Researcher: The target is a pyridoxamine 5'-phosphate oxidase N-terminal domain-containing protein from Actinomycetes.

Target sequence: MTAPTLPEVSQAIGDLLRQEEIATLATIDDDGAPSASTMHIAADGFSVYVHTFTYNRKYTEMLTEPRVSYAVAHLGSYEERFQVYSLQVKGRAKLLTDPADIGRAVQVSTEQFPWLADTSMYDNIKTPDDYSQQVFFRIDPISALWTDNRVRLLWRTILEFTPDGSSATTMRPYDEVVGRRTAQH

Starting nanobody, numbered sequentially along the chain: QVQLVESGGGLVQAGDSLRLACAASGITLNKAEVGWFRQAPGKEREYIARIVFKVDVAYYADSVKGRYTISRDNAKNTAYLQMNSLKPEDTANYYCAAIKLTDEYRPGGEYDYWGQGTQVTVSS

Co-folded model of the target and the binder:
């Protein structure tokens, strides 16, 4: 069985991000401890939009420490329980303030979540003078761990991304990275 | 129990400046979002500004942008609204409001705590 190429892995990652609605987001709290949140994500290439409120702790957490991580996985039926594929992303969160960037986030989110057409979820973001506590962050990927049991059990690769997060540039076997990590104490 | 008390209102001339204060007890403003609202006679309450002090990120309505500035004194647990170049249209009862930072979704973007208001009157 031939290992997937970088373009094939990149496609599979993109497909997972468009397929799954929910990610677990990890942020850093005031005490330097991890916080975890369940978030809807909407994918724009390899970047994701997350929606939150200015009064949520994660708003201040991501503004204080923009280095975040999130995880997304796909698990099918019980019969396919070993066919898990998953992504762990280390990324950088950016609060969207430019109306064009906000408009893009709304467009992408609405396309990925058709049920948003039946709600007023983003109405307050759309008008500049309206009171609104609703905001978007864009999380751009820095690196990712891709695990794909469809290739073989625990087949894993580490990806690095361009500075703007628009494409993956390298792919390295997980075992090579793990060996280097264990030497860094 | 949380209390917010506005002060610093009064009668001023067009073009003058005025600083409102919002003294808080029972809530630490550095762990809150603070909003400023105003209500002119016969009109609905108008959002004018908000800040999340922990990250010092503020938003201003277009009607006051460039003229109003939010600041704070953490030692006094007090937020301020500096209002410059006042116009007769700024005449209103001014309110501060606060919500503790939380992970809970709050529909409608409501603030939990409100002051009683302080009157600002700008004569021409």

Modeller: All structures and binding effects here are computed, not measured.

Researcher: The first mutant is T28->D, in the binder's CDR1. What happens?

Modeller: T28 has no lasting contact with the target. The modelled interaction gets stronger, and this becomes the running best. D28 makes no lasting contact either, but binder Y59 now rests against target T54 and hydrogen-bonds to target Y59, so the effect is probably indirect.

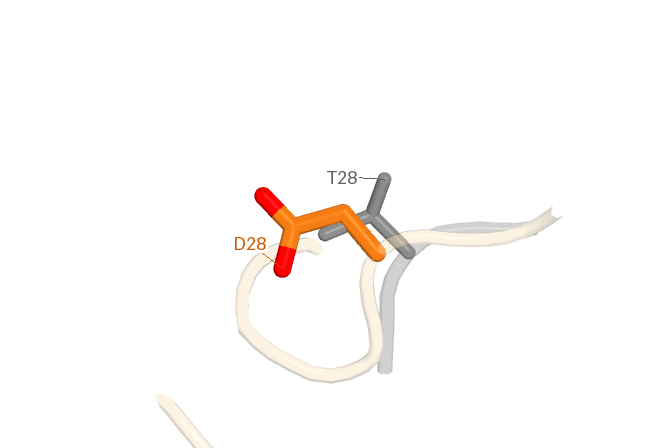
T28->D, with the old side chain gray and the new one orange; target residues, blue in close-ups, are too distant to appear. Here and below, any dashes link polar atoms that lie close in one sampled model; some don't hold up in repeat predictions, and the text doesn't count them.

Researcher: What about G108->L, in CDR3?

Modeller: G108 only grazes target Y131 and Q133. This mutant comes out behind in the prediction. Leucine lies against target F53, N124 and Q133, but binder Y59 loses its new contacts. Fitting the extra bulk may shift the binder at a cost elsewhere.

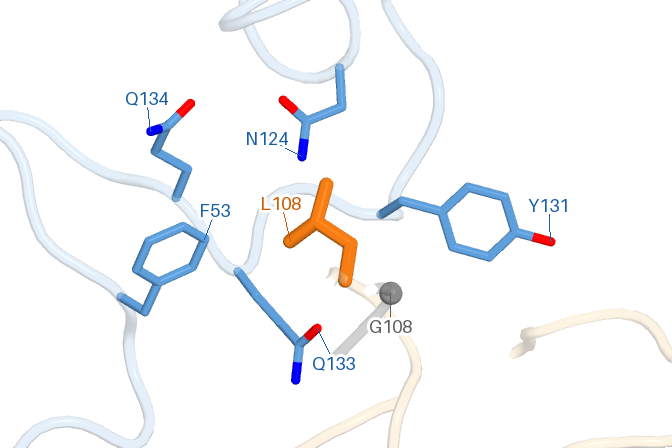
G108->L among target F53, N124, Y131 and Q133.

Researcher: And I99->T, also in CDR3?

Modeller: I99 sits against target Y55. The modelled interaction gets much weaker. Threonine hardly reaches the ring, and binder Y59 loses its contacts, although binder E33 now leans on target Q133. A smaller, more polar side chain probably covers the aromatic surface poorly.

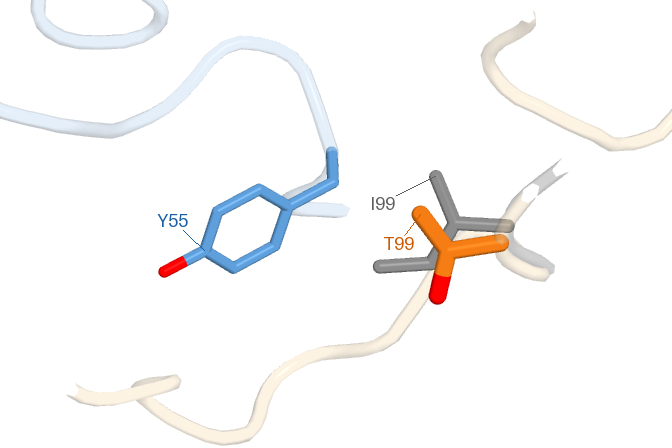
I99->T beside target Y55.

Researcher: How does R50->Q in CDR2 fare with L101->Y in CDR3?

Modeller: R50 hydrogen-bonds to the backbone of target S132 and lies along Q133. L101 touches target Y55, and its backbone bonds to target R57. The pair comes out far behind in the prediction. No reliable bound arrangement emerges, so there are no new contacts to interpret, and the effects cannot be separated.

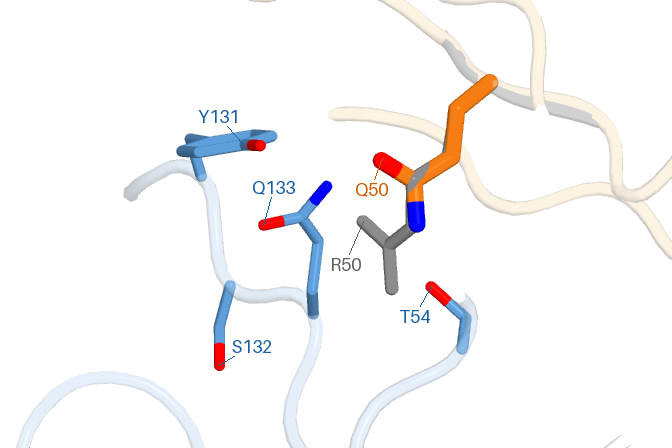
R50->Q, overlaid on the running best's pose, near target T54, Y131, S132 and Q133.

Researcher: Suppose R50->Q comes with D103->Q in CDR3 instead?

Modeller: Alongside R50's contacts with target S132 and Q133, this involves D103, which touches target R57 and forms a salt bridge with it. The modelled interaction is far weaker, and the binder's placement is uncertain. Glutamine cannot form that salt bridge, which may matter. Suspicion also falls on the shared R50->Q, though it never appears alone.

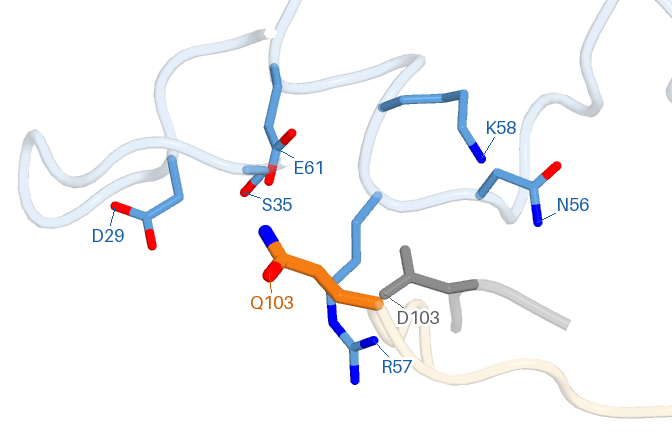
D103->Q, overlaid on the running best's pose, near target N56, R57 and K58.

Researcher: What does I99->N do?

Modeller: It replaces the isoleucine against target Y55, and the prediction puts it far behind. Asparagine keeps no stable contact. Binder E33 loses its hydrogen bonds to target T54 and Q133, and binder R50 its bond to target S132, despite some new packing elsewhere. As with threonine, the likely problem is losing nonpolar contact with Y55.

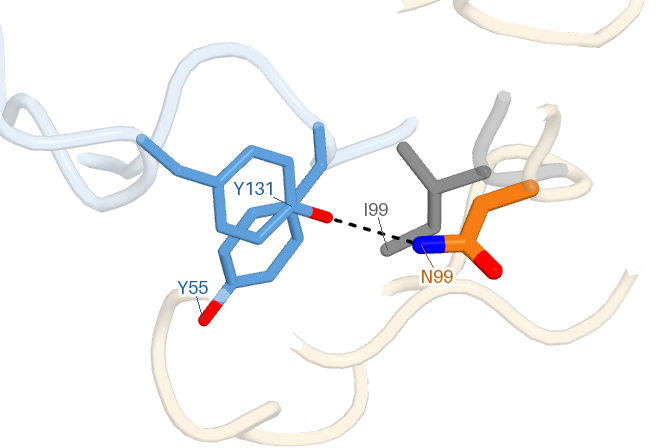
I99->N with target Y55 and Y131.

Researcher: And E33->W in CDR1, together with G108->N?

Modeller: E33 hydrogen-bonds to target T54, Q133 and the backbone of Y55, while G108 brushes target Y131 and Q133. The modelled interaction weakens greatly, leaving no trustworthy pose. Tryptophan may be too bulky for E33's polar surroundings, but the glycine's replacement could contribute too.

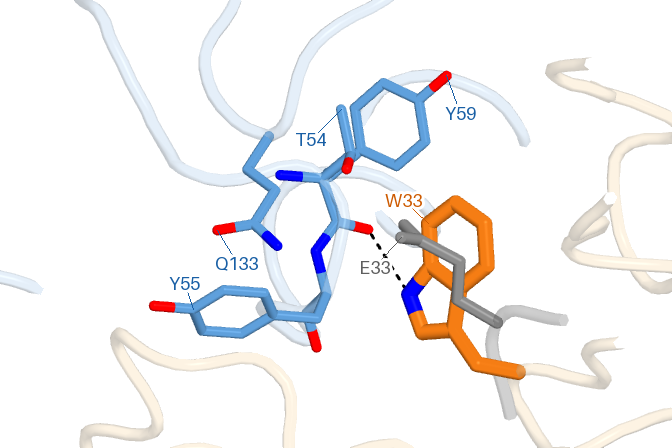
E33->W among target T54, Y55, Y59 and Q133.

Researcher: How about E33->D with E104->Y in CDR3?

Modeller: E33 has those same hydrogen bonds, and E104 bonds through its backbone to target N56. This mutant falls behind in the prediction. D33 keeps only the bond to target T54, and Y104 scarcely meets N56. Binder T102 also loses its bond to N56, while binder Y111 gains one to target Q133. Aspartate may be too short to reach all of glutamate's partners, though either substitution could be responsible.

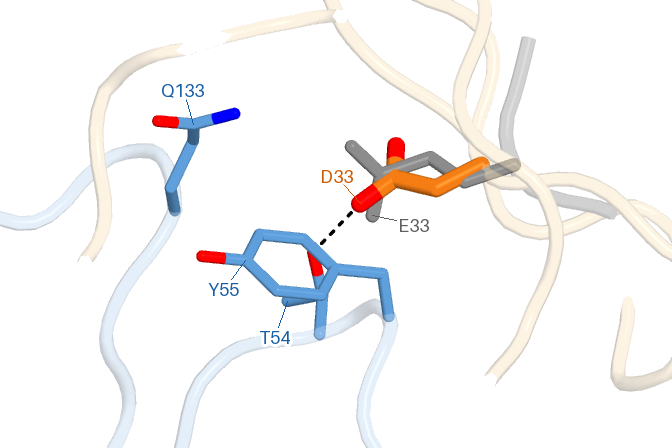
E33->D beside target T54, Y55 and Q133.

Researcher: What comes of V52->T, in CDR2?

Modeller: V52 nestles against target T54 and Y59. The modelled interaction becomes much weaker, and the binder cannot be placed with confidence. Threonine is nearly valine's shape, with a hydroxyl replacing a methyl, so this spot seems to need a nonpolar group.

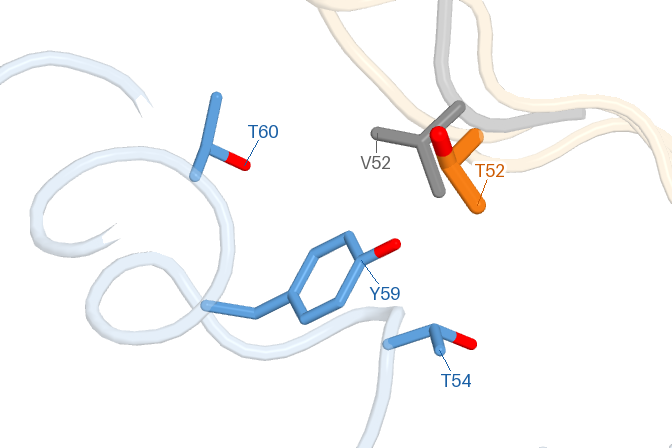
V52->T near target T54, Y59 and T60.

Researcher: And E33->S with Y105->I in CDR3?

Modeller: E33 bonds to target T54, Y55 and Q133, and Y105 leans on target F53. The pair comes out behind in the prediction. Serine still bonds to T54 and Q133 and touches Y55, but I105 has no lasting contact. Binder Y59 loses its contacts, while binder R50 and V57 settle against target T54 and L63, respectively. Lost aromatic packing is a plausible cause, though it is not isolated.

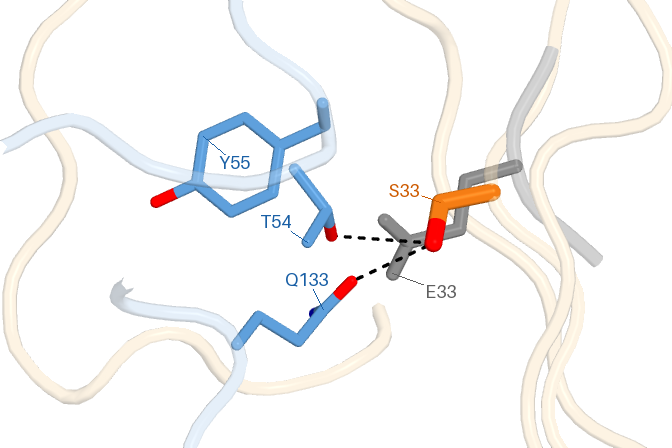
E33->S with target T54, Y55 and Q133.

Researcher: What about L101->I and R106->K, both in CDR3?

Modeller: Both old residues lie against target Y55, with backbone hydrogen bonds from L101 to target R57 and from R106 to Y55. The modelled interaction gets stronger, so both substitutions join D28 in the running best. I101 presses against Y55 and R57 without that backbone bond, and K106 keeps arginine's contacts. The fit may be subtly better, but the contacts single out neither change.

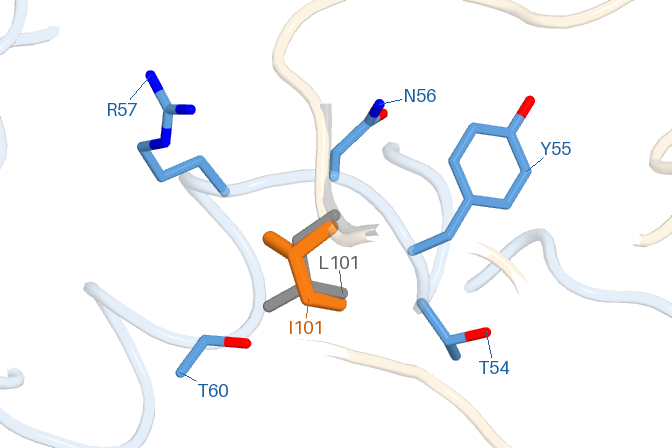
L101->I beside target Y55, N56 and R57.

Researcher: How does A58->T in CDR2 do with I101->L?

Modeller: A58 has no persistent target contact, and I101 touches target Y55 and R57. The prediction is about level, and the running best stays. T58 gains no partner, while L101 touches only Y55. Unless the effects cancel, either leucine or isoleucine seems acceptable at 101.

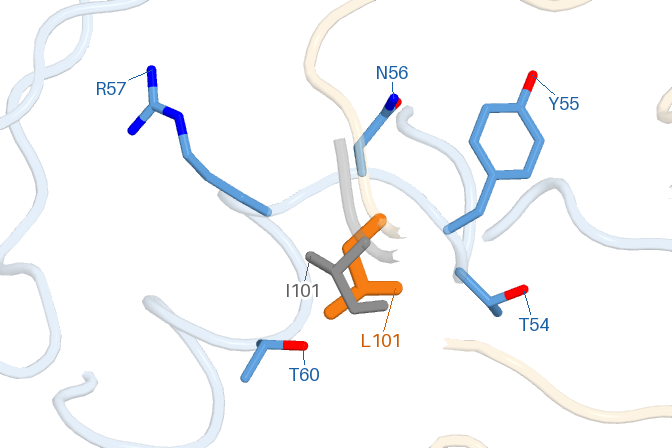
I101->L, from the mutant with A58->T, near target Y55 and R57.

Researcher: And K100->S, in CDR3?

Modeller: K100 just skims target Y55. Here the modelled interaction gets weaker. Serine skims Y55 too, so the contacts do not explain the loss.

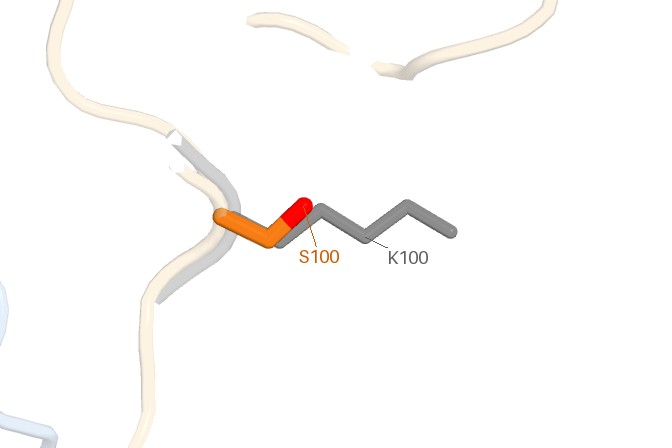
K100->S, with no target residue near enough to show.

Researcher: What happens with N30->Y in CDR1 plus I101->L?

Modeller: N30 has no regular partner on the target, while I101 meets target Y55 and R57. The prediction places this mutant behind. Y30 finds no partner, L101 keeps only Y55, and binder Y59 loses its contacts with target T54 and Y59. Since I101->L also appears in the level mutant, an indirect effect of Y30 is plausible but unproven.

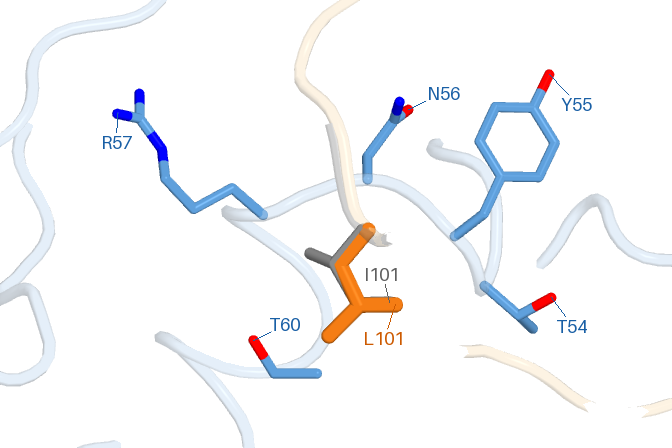
I101->L, from the mutant with N30->Y, near target Y55 and R57.

Researcher: And V57->Q in CDR2 plus I101->L?

Modeller: Binder V57 lightly touches target Y59 and L63, and I101 rests on target Y55 and R57. The modelled interaction weakens. Q57 lies against target Y59, and L101 again touches only Y55. A polar amide may suit that largely nonpolar patch less than valine does, although the change at 101 could share the cost.

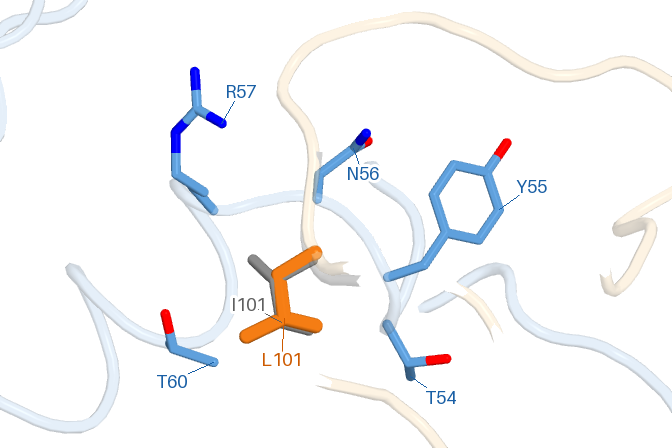
I101->L, from the mutant with V57->Q, near target Y55 and R57.

Researcher: What about R50->D with K54->T, both in CDR2?

Modeller: R50 engages target S132 and Q133, while K54 forms a salt bridge with target D30 and touches T60. The mutant comes out far behind in the prediction, with no dependable pose. Losing arginine's reach, losing the salt bridge or adding negative charge could each contribute.

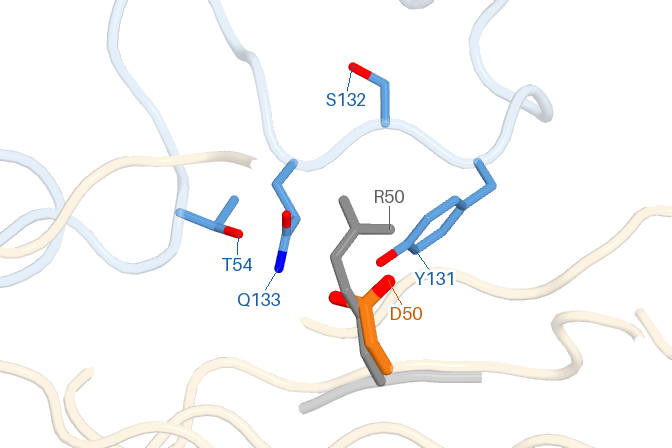
R50->D, overlaid on the running best's pose, near target T54, Y131, S132 and Q133.

Researcher: How do I99->L and G109->M fare, both in CDR3?

Modeller: I99 sits against target Y55, and the backbone of G109 hydrogen-bonds to target Q133. The pair comes out ahead in the prediction and becomes the running best. L99 stays against Y55, while M109 lies on target Y131 and bonds to it through its own backbone. Binder D103 gains a bond to the backbone of target R57, as binder T102 and E104 lose theirs to target R57 and N56, respectively. Leucine probably preserves nonpolar contact while methionine adds more, but neither can be credited alone.

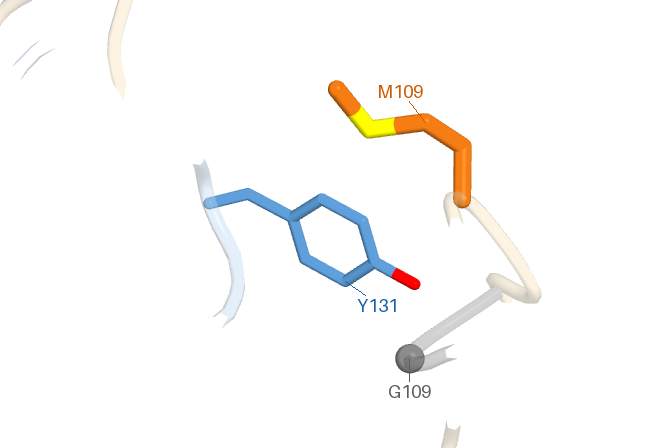
G109->M beside target Y131, with the previous binder overlaid on the new pose.

Researcher: Which design is best overall?

Modeller: The one carrying T28->D, I99->L, L101->I, R106->K and G109->M. It comes out far ahead of the start in the prediction, with moderate confidence in its interface.

Its sequence is: QVQLVESGGGLVQAGDSLRLACAASGIDLNKAEVGWFRQAPGKEREYIARIVFKVDVAYYADSVKGRYTISRDNAKNTAYLQMNSLKPEDTANYYCAALKITDEYKPGMEYDYWGQGTQVTVSS

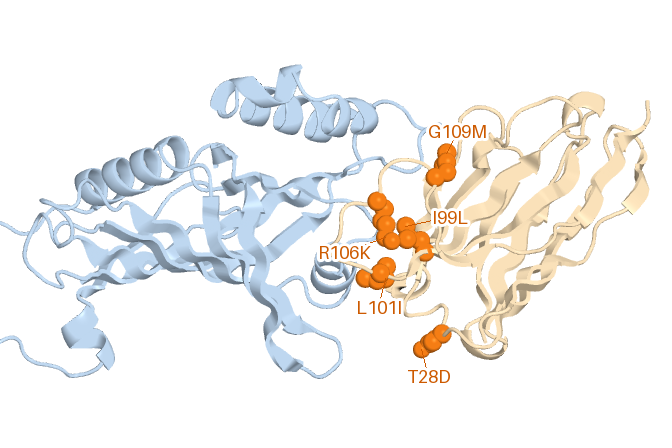
The final complex, with the target pale blue, the binder pale orange and side chains that differ from the start as orange spheres.

Researcher: What does this target want from a binder?

Modeller: The predictions favor surrounding target Y55 with CDR3: leucine or isoleucine at 99 and 101, plus packing and backbone hydrogen bonds from T102 and K106. The best design also sets binder Y105 against target F53 and M121, and binder Y47, R50, M109 and Y111 against target Y131.

Near target T54, they favor nonpolar V52, the ring of binder Y59 and long hydrogen-bonding side chains at E33 and R50. Binder K54 and D103 supply charges opposite target D30 and, in the final design, K58. The evidence for binder positions 33, 50, 54, 103 and 105 comes from paired substitutions, so it is less certain. Binder D28 and K100 are favored despite little direct contact.

The predictions argue against small polar residues at 99, a hydroxyl at 52, bulk at 108 and, probably, replacing R50.